Interface mutations in a minibinder against human STAG3-like protein 3

The target was human STAG3-like protein 3, possibly a single domain of it. Its site combined a largely hydrophobic helical surface with several acidic side chains and an adjoining loop.

Target sequence: MIFSMLRKLPKVTCRDVLPEIRAICIEEIGCWMQSYSTSFLTDSYLKYIGWTLHDKHREVRVKCVKALKGLYGNRDLTARLELFTGCFKDWMVSMIMDREYSVAVEAVRLLILILKNMEGVLMDVDCESVYPIV

Starting minibinder, 92 residues: MSERLRRFRPPRNIDDAIEQLAELAEEFRDDEPSRYAAVFARTVLSRAREKGLLTDSSSAIFEGALAYIQGREEGRSDPEDPMSFVFRFVRS

In silico complex, binder last:
Amino acid sequence: MIFSMLRKLPKVTCRDVLPEIRAICIEEIGCWMQSYSTSFLTDSYLKYIGWTLHDKHREVRVKCVKALKGLYGNRDLTARLELFTGCFKDWMVSMIMDREYSVAVEAVRLLILILKNMEGVLMDVDCESVYPIV
Amino acid sequence: MSERLRRFRPPRNIDDAIEQLAELAEEFRDDEPSRYAAVFARTVLSRAREKGLLTDSSSAIFEGALAYIQGREEGRSDPEDPMSFVFRFVRS
């Protein structure tokens, strides 16, 4: 019954969802990763954040970066971020040049947390990219 | 098969969606991934309502959670990833 009703509904694409709703989803996933890390801080869920770092809308990108800041800011969690960091480091560094100033500033703050809390993850070249922001 | 889901219907508005998601979370408290999908969807819609975002997205979020739970009842949904339905919203 319900399955057949669901098949009658129009197919909804990701493009139909308001950026504000996408931002709420990302923020909430980030909160769950911090609060229920045993269950939700996994590479499967982190991948959702990583893919969304490319979002066209600045408010969504800002929420992605802020969610990551919450994770990288907690040294108890950083061991579980190693694979994600390896996969998305170059993109996170590139975001310091984001066309939206609010995204770029948050990206710099994120990289500072990564430098502080994950020894040896960023190379000297990556650190030089942060320094020119000032 | 989906007897537990028979009383759930397309929501009329965001308030109805939130109410039905609360009922879904209670109905499936014995299946942790299903409960998480319902709770996550309810939380997202509650926050959207607080911000005045009353859109067709409420139907999409409800339908995503319901489809995930239906898939679990039928043995088709990934038990490790109760939030996979969010990808339909996030990647656009």
């Amino acid at each position: 019954m319900i399955f057949s009703m669901l098949r009658k509904l129009p197919k909804v694409t990701c493009r139909d969802v308001l950026p504000e709703i996408r931002a709420i989803c990302i923020e909430e996933i980030g909160c769950w990763m911090q609060s229920y890390s045993t269950s939700f801080l996994t590479d499967s869920y982190l991948k959702y954040i990583g893919w969304t770092l490319h979002d066209k809308h600045r408010e969504v990108r800002v929420k992605c970066v802020k969610a990551l800041k919450g994770l990288y800011g907690n040294r108890d969690l950083t061991a579980r971020l190693e694979l994600f960091t390896g996969c998305f480091k170059d993109w996170m560094v590139s975001m310091i040049m984001d066309r939206e100033y609010s995204v770029a500033v948050e990206a710099v703050r994120l990289l500072i947390l990564i430098l502080k809390n994950m020894e040896g993850v960023l190379m000297d070249v990556d650190c030089e990219s942060v320094y020119p922001i000032v | 098969m989906s007897e537990r889901l028979r009383r759930f219907r397309p929501p009329r508005n965001i308030d109805d969606a939130i109410e039905q998601l609360a009922e879904l979370a209670e109905e499936f408290r014995d299946d942790e991934p299903s409960r998480y999908a319902a709770v996550f969807a309810r939380t997202v819609l509650s926050r959207a309502r607080e911000k005045g975002l009353l859109t067709d997205s409420s139907s999409a979020i409800f339908e995503g959670a319901l489809a995930y739970i239906q898939g679990r009842e039928e043995g088709r949904s990934d038990p490790e990833d109760p939030m996979s339905f969010v990808f339909r919203f996030v990647r656009s």

Binder helix 2 lay against the target from I24 to F40, while the binder's C-terminal region reached target V17, C25, Y45 and Y48. All structures were generated by a model, and their effects on binding were predicted, not measured.

The first mutant was R47K/Q70R. Binder R47 had touched target I24 and formed salt bridges with E27 and E28, whereas Q70 had no stable partner. By the model, binding was about as likely as before, so the start remained the working design. K47 kept target I24 and E28 but lost E27, and R70 reached target M1.

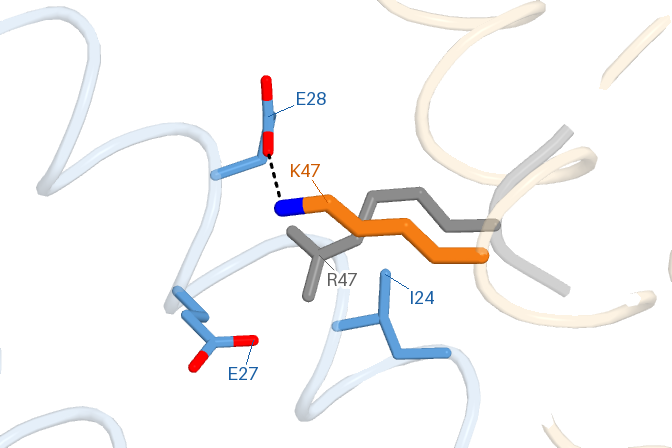
Binder R47K beside target I24, E27 and E28, with the old side chain gray, the new one orange and target residues blue. Only one of the repeated predictions is pictured each time, with dashes for its possible hydrogen bonds; a bond that most other predictions lack is treated as absent in the text.

In F89L/V90L, binder F89 had rested on target V17, and V90 on target I26 and T52. This mutant was predicted to be more likely to bind and became the working design. The binder shifted, with L89 still on target V17 and L90 against target R22 and I26. The leucines may have fitted this surface better, though neither was tested alone.

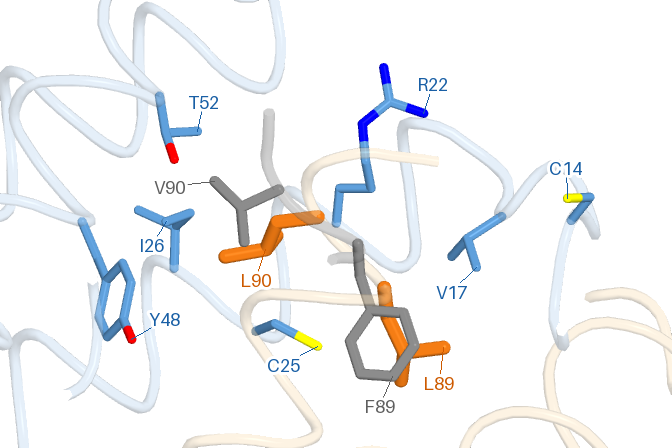
F89L/V90L with target C14, V17, R22, C25, I26, Y48 and T52.

D81E/L90A altered two binder loop residues: D81, hydrogen-bonded to target Y45, and L90, lying against target R22 and I26. The model found binding slightly more likely, and both mutations were kept. In a shifted pose, E81 hydrogen-bonded to target S44, A90 touched target C14, and binder V86 gained target Y48. The longer acid or the smaller side chain may have let helix 4 settle differently.

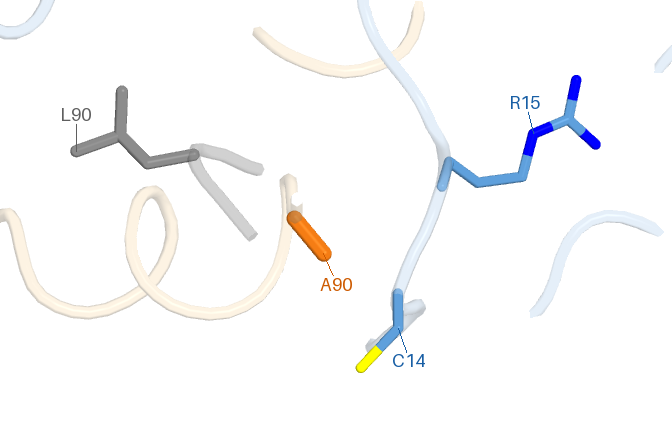
L90A near target C14 and R15, with the old binder overlaid on the new pose.

T43Y/Q70V replaced a helix 2 threonine that touched target E28 and a helix 3 glutamine without a lasting contact. Binding became less likely in the model, and the pair was dropped. Y43 reached target E28 and W32, and V70 met target L6, but binder E81 lost its bond to target S44. The added packing apparently did not offset the disturbance.

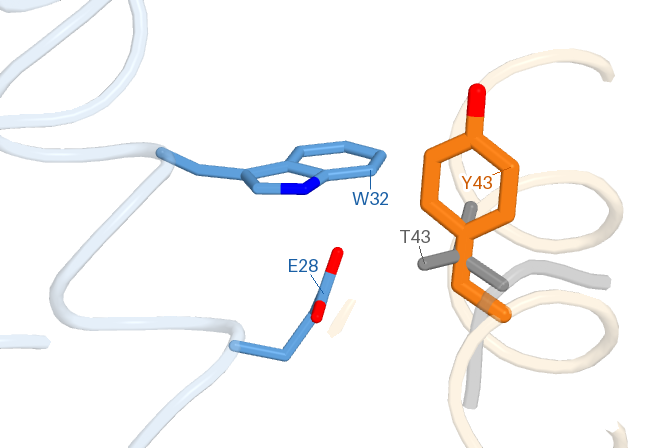
T43Y with target E28 and W32.

Before L53I/A90V, binder L53 had contacted target E20 and I21, and A90 target C14. The mutant was less likely to bind, by the model, and was set aside. The pose moved, I53 kept only target E20, and V90 met target I26. Losing the leucine's hydrophobic contact with target I21, along with the bridge from binder R47 to target E27, may have contributed.

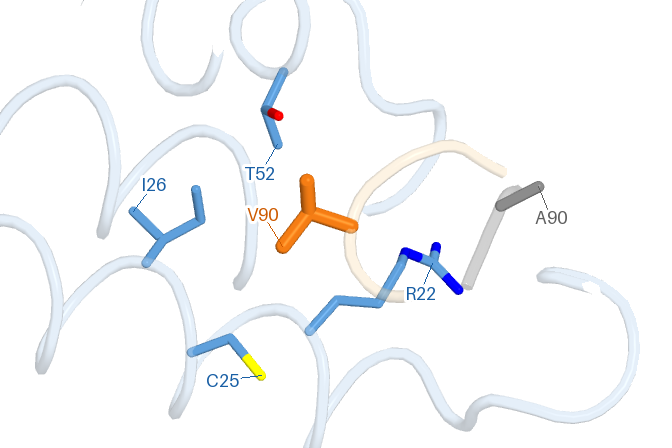
A90V near target R22, C25, I26 and T52, with the old binder overlaid on the new pose.

A48G/M83S changed binder A48, which grazed target I21 and I24, and loop residue M83, which lay among target W32, F40 and Y45. Predicted binding became far less likely, and the working design stood. S83 kept its packing and backbone hydrogen bond with target Y45 but left the other rings as the binder moved. Serine probably covered this aromatic patch poorly, and glycine may also have loosened helix 2.

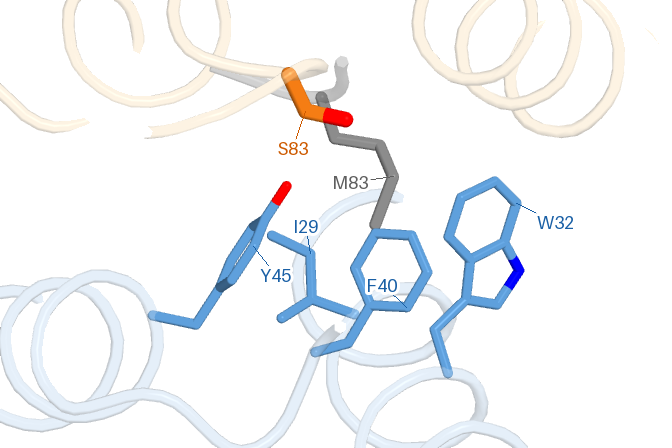
M83S with target I29, W32, F40 and Y45.

V44F/A48W fell in helix 2, where V44 sat against target I24 and C25 and A48 skimmed target I21 and I24. The model rated it far less likely to bind, and it was discarded. The binder could not be placed reliably, so its contacts were unknown. The large rings plausibly did not fit between the helices.

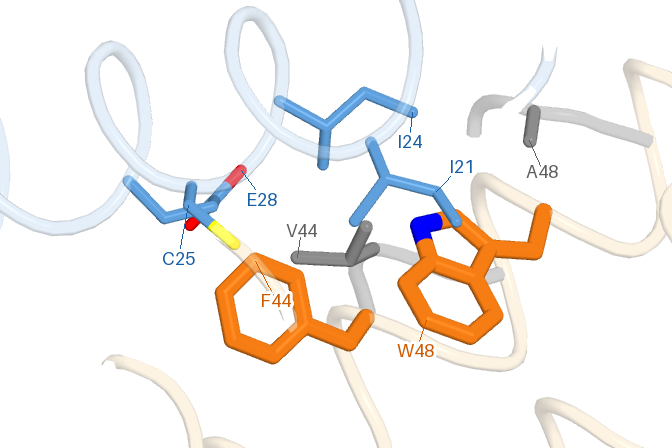
V44F/A48W with target I21, I24, C25 and E28.

In S57D/P82L, binder S57 in helix 3 had touched target V17 and I21 and hydrogen-bonded to the L18 backbone, while P82 brushed target F40 and Y45. Binding was far less likely by the model, and neither mutation was kept. Both new residues made only glancing contact, and the displaced binder lost its bridge to target E27. A charge beside these hydrophobic target residues may have been costly, as may losing the proline's rigidity.

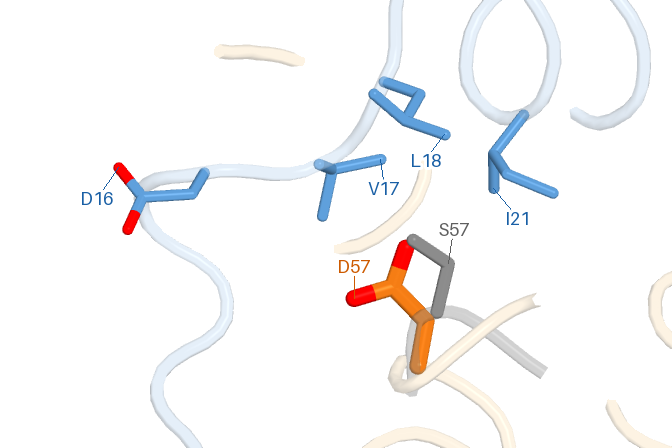
S57D with target D16, V17, L18 and I21.

T55S/A67S involved binder loop residue T55, on target L18, and A67 in helix 3, which had no regular partner. The predicted chance of binding hardly changed, and the working design stayed. S55 moved to target V17, and S67 remained unengaged. New contacts in the shifted pose, including a hydrogen bond from binder D56 to target T13, may have balanced those lost.

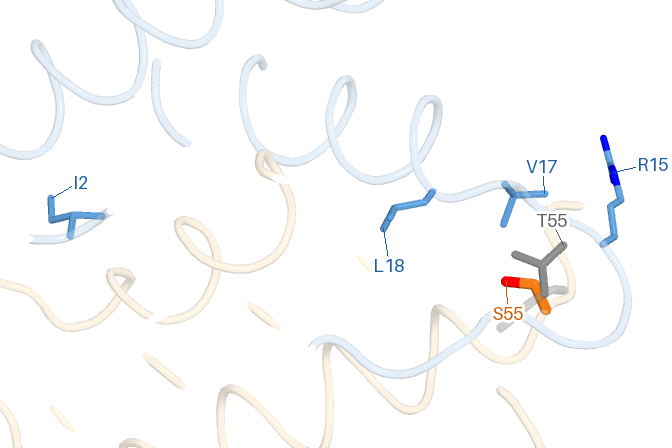
T55S with target I2, R15, V17 and L18.

A67Q/S84M changed the same alanine along with S84 in helix 4, which lightly touched target Y45. The mutant was computed to be far less likely to bind and was dropped. Q67 contacted target F3 and hydrogen-bonded to its backbone, and M84 lay against target Y45. However, the binder shifted and lost contacts with target V17 and L18, perhaps outweighing these gains.

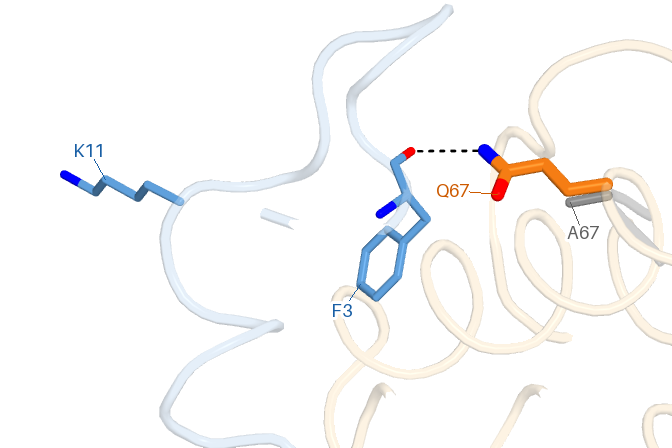
A67Q with target F3 and K11.

In Y36A/S92D, binder Y36 in helix 2 had leaned on target W32 and F40, and terminal S92 had hydrogen-bonded to target D16. Modelled binding was less likely, so the pair was not adopted. A36 scarcely reached the rings, while D92 formed a salt bridge with target K56 and a backbone hydrogen bond to R15. The pose shifted, and the contacts did not reveal which mutation was responsible.

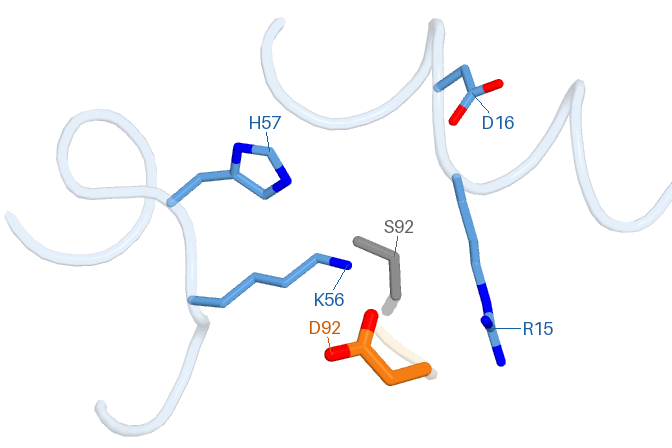
S92D with target R15, D16, K56 and H57.

Y36W/F87H replaced that tyrosine, on target W32 and F40, and binder F87 in helix 4, on target S44, Y45 and Y48. The model made binding far less likely, leaving the working design in place. W36 added target Y45, while H87 moved onto target C25, I26 and I29, retaining Y48 and making a backbone hydrogen bond to T52. The more polar histidine may have suited these hydrophobic surroundings poorly.

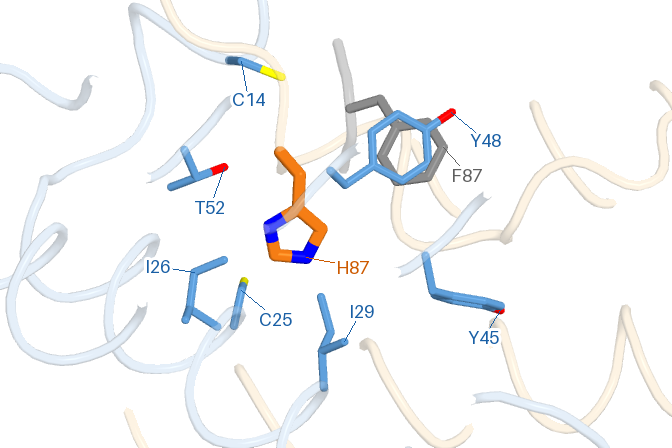
F87H with target C14, C25, I26, I29, Y45, Y48 and T52.

Y36W/M83L changed two binder residues that shared target W32 and F40, with M83 also on target Y45. It was slightly more likely to bind, by the model, and became the working design. W36 added target S39. L83 gave up target W32 but retained F40 and Y45, including the backbone hydrogen bond. Both residues remained hydrophobic, which probably suited the aromatic patch. The tolerance of W36 also pointed to F87H as the likelier cause of the preceding decline.

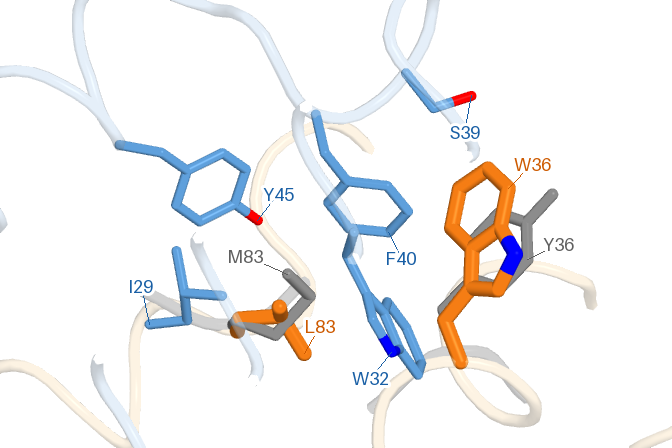
Y36W/M83L with target I29, W32, S39, F40 and Y45.

In W36I/R47S, binder W36 had covered target W32, S39 and F40, and R47 had touched target I24 and paired with E27 and E28. Predicted binding grew less likely, and the mutant was rejected. I36 retained only target F40, and S47 only target I24. Removing the positive charge opposite the glutamates was a plausible cause, though it was not isolated.

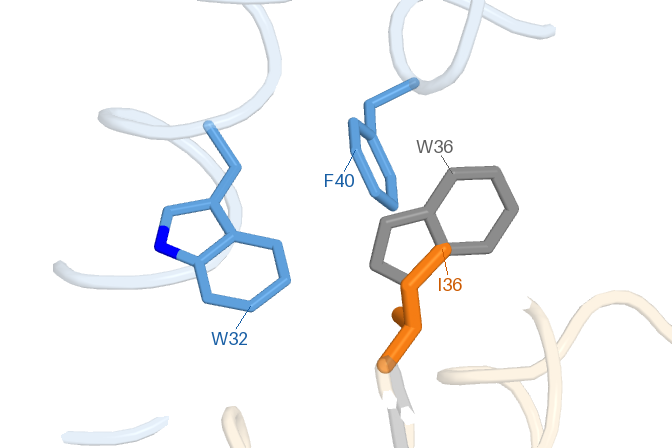
W36I near target W32 and F40, with the old binder overlaid on the new pose.

R88V/A90Y altered binder R88, in marginal contact with target V12 and C14, and A90, by then on target Y48. The model found it about equally likely to bind, and it was not carried forward. V88 met target C14, and Y90 lay against target P10 and R15, hydrogen-bonding to the latter. The accompanying shift cost helix 4 contacts with target Y45 and Y48, possibly cancelling the gains.

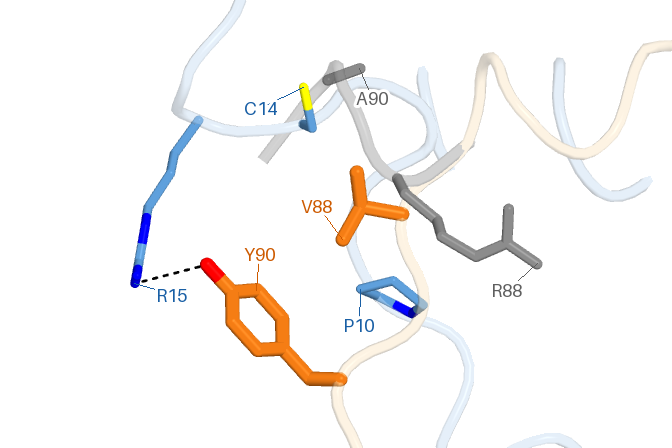
R88V/A90Y near target P10, C14 and R15, with the old binder overlaid on the new pose.

Before F40N/S57F, binder F40 had nestled among target C25, E28, I29 and W32, and S57 had engaged target V17, L18 and I21. By the model, the mutant was far less likely to bind, and it was discarded. In the altered pose N40 touched only target W32, while F57 lay on target V12, L18 and I21. Exchanging a well-packed ring for a small polar amide was the likeliest cost, although S57F may have added to it.

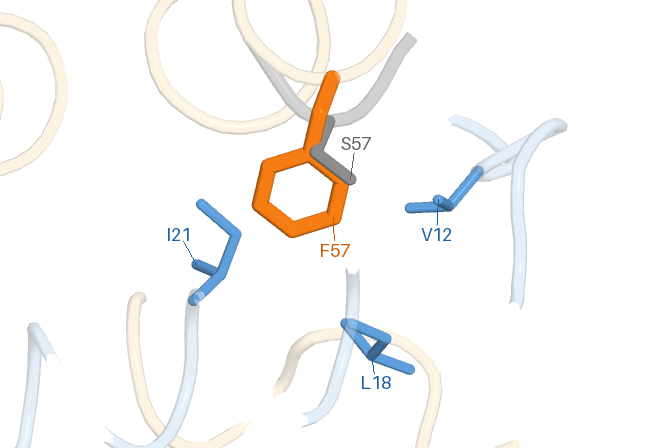
S57F near target V12, L18 and I21, with the old binder overlaid on the new pose.

L89Y/A90D replaced binder residues that rested on target V17 and Y48, respectively. Binding was predicted to be less likely, and the working design was retained. Y89 moved to target P10, K47 and Y48, hydrogen-bonding to K47, and D90 formed a salt bridge with target K11. These polar contacts may not have repaid the packing lost at target V17 and I21 as the binder shifted.

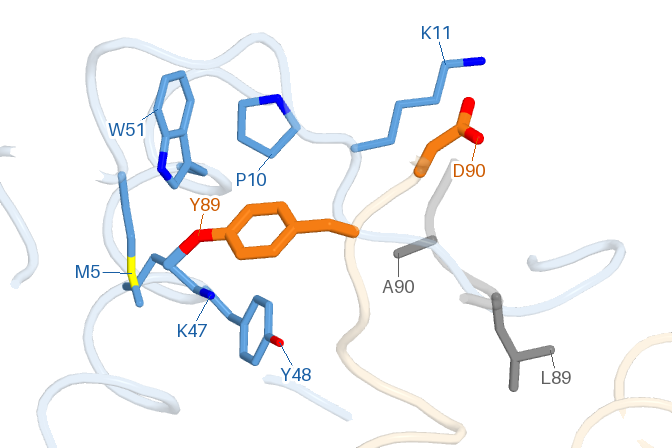
L89Y/A90D near target M5, P10, K11, K47, Y48 and W51, with the old binder overlaid on the new pose.

W36L/S57W exchanged the binder tryptophan on target W32, S39 and F40 and the serine on target V17, L18 and I21. The modelled likelihood of binding was essentially unchanged, and neither mutation was adopted. L36 kept target W32, and W57 only brushed target L18. New contacts, including a backbone hydrogen bond between binder R88 and target R15, may have compensated.

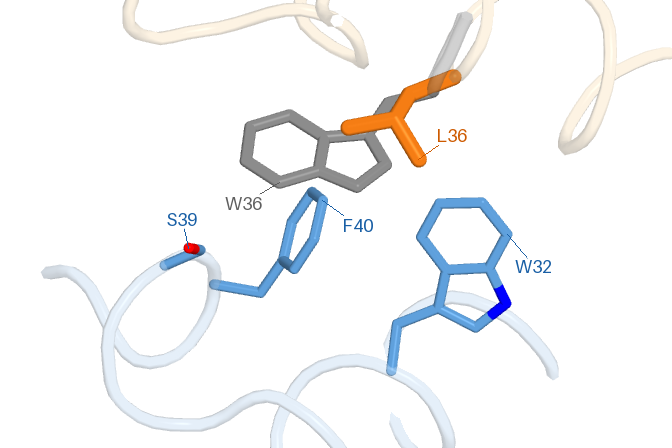
W36L with target W32, S39 and F40.

W36A/D56E again changed the tryptophan on target W32, S39 and F40, along with binder D56, which lacked a consistent contact. Binding was about as likely in the model, so the working design stood. A36 hardly reached the target, but E56 made a backbone hydrogen bond to target R15, and binder R88 and A90 paired with the backbone of target C14 and R15. A large residue at binder position 36 thus appeared dispensable, at least alongside these gains.

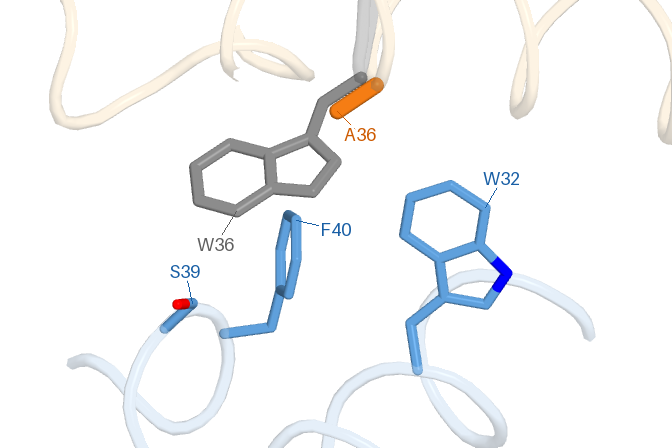
W36A with target W32, S39 and F40.

The best design was the working design reached with Y36W/M83L. It carried Y36W/D81E/M83L/F89L/V90A relative to the start and was far more likely to bind, by the model, with a confidently predicted interface.

Final sequence: MSERLRRFRPPRNIDDAIEQLAELAEEFRDDEPSRWAAVFARTVLSRAREKGLLTDSSSAIFEGALAYIQGREEGRSDPEEPLSFVFRLARS

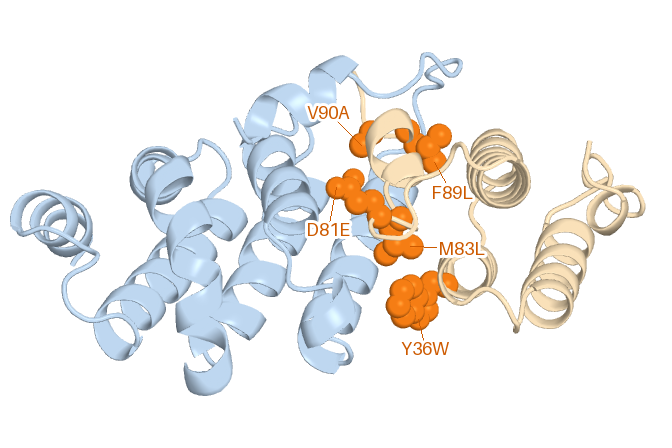
The final complex, with the target pale blue, the binder pale orange and side chains that differ from the start as orange spheres.

Because the mutations came in pairs, preferences at single positions remained inferences. The predictions favored a binder with phenylalanine at 40 against target C25, I29 and W32, compact residues at 44 and 48, and a positive charge at 47 facing target E27 and E28. They also favored leucine at binder position 53 beside target I21, leucine or methionine at 83 on target F40 and Y45, phenylalanine at 87 on target Y45 and Y48, and leucine at 89 on target V17. Binder positions 36 and 90 accepted several sizes, and 57 tolerated tryptophan as well as serine. The predictions disfavored mutants with polar replacements at 40, 83 or 87, bulky rings at 44 and 48, or aspartate at 57 or 90, and they seldom rewarded peripheral contacts gained at the expense of existing packing.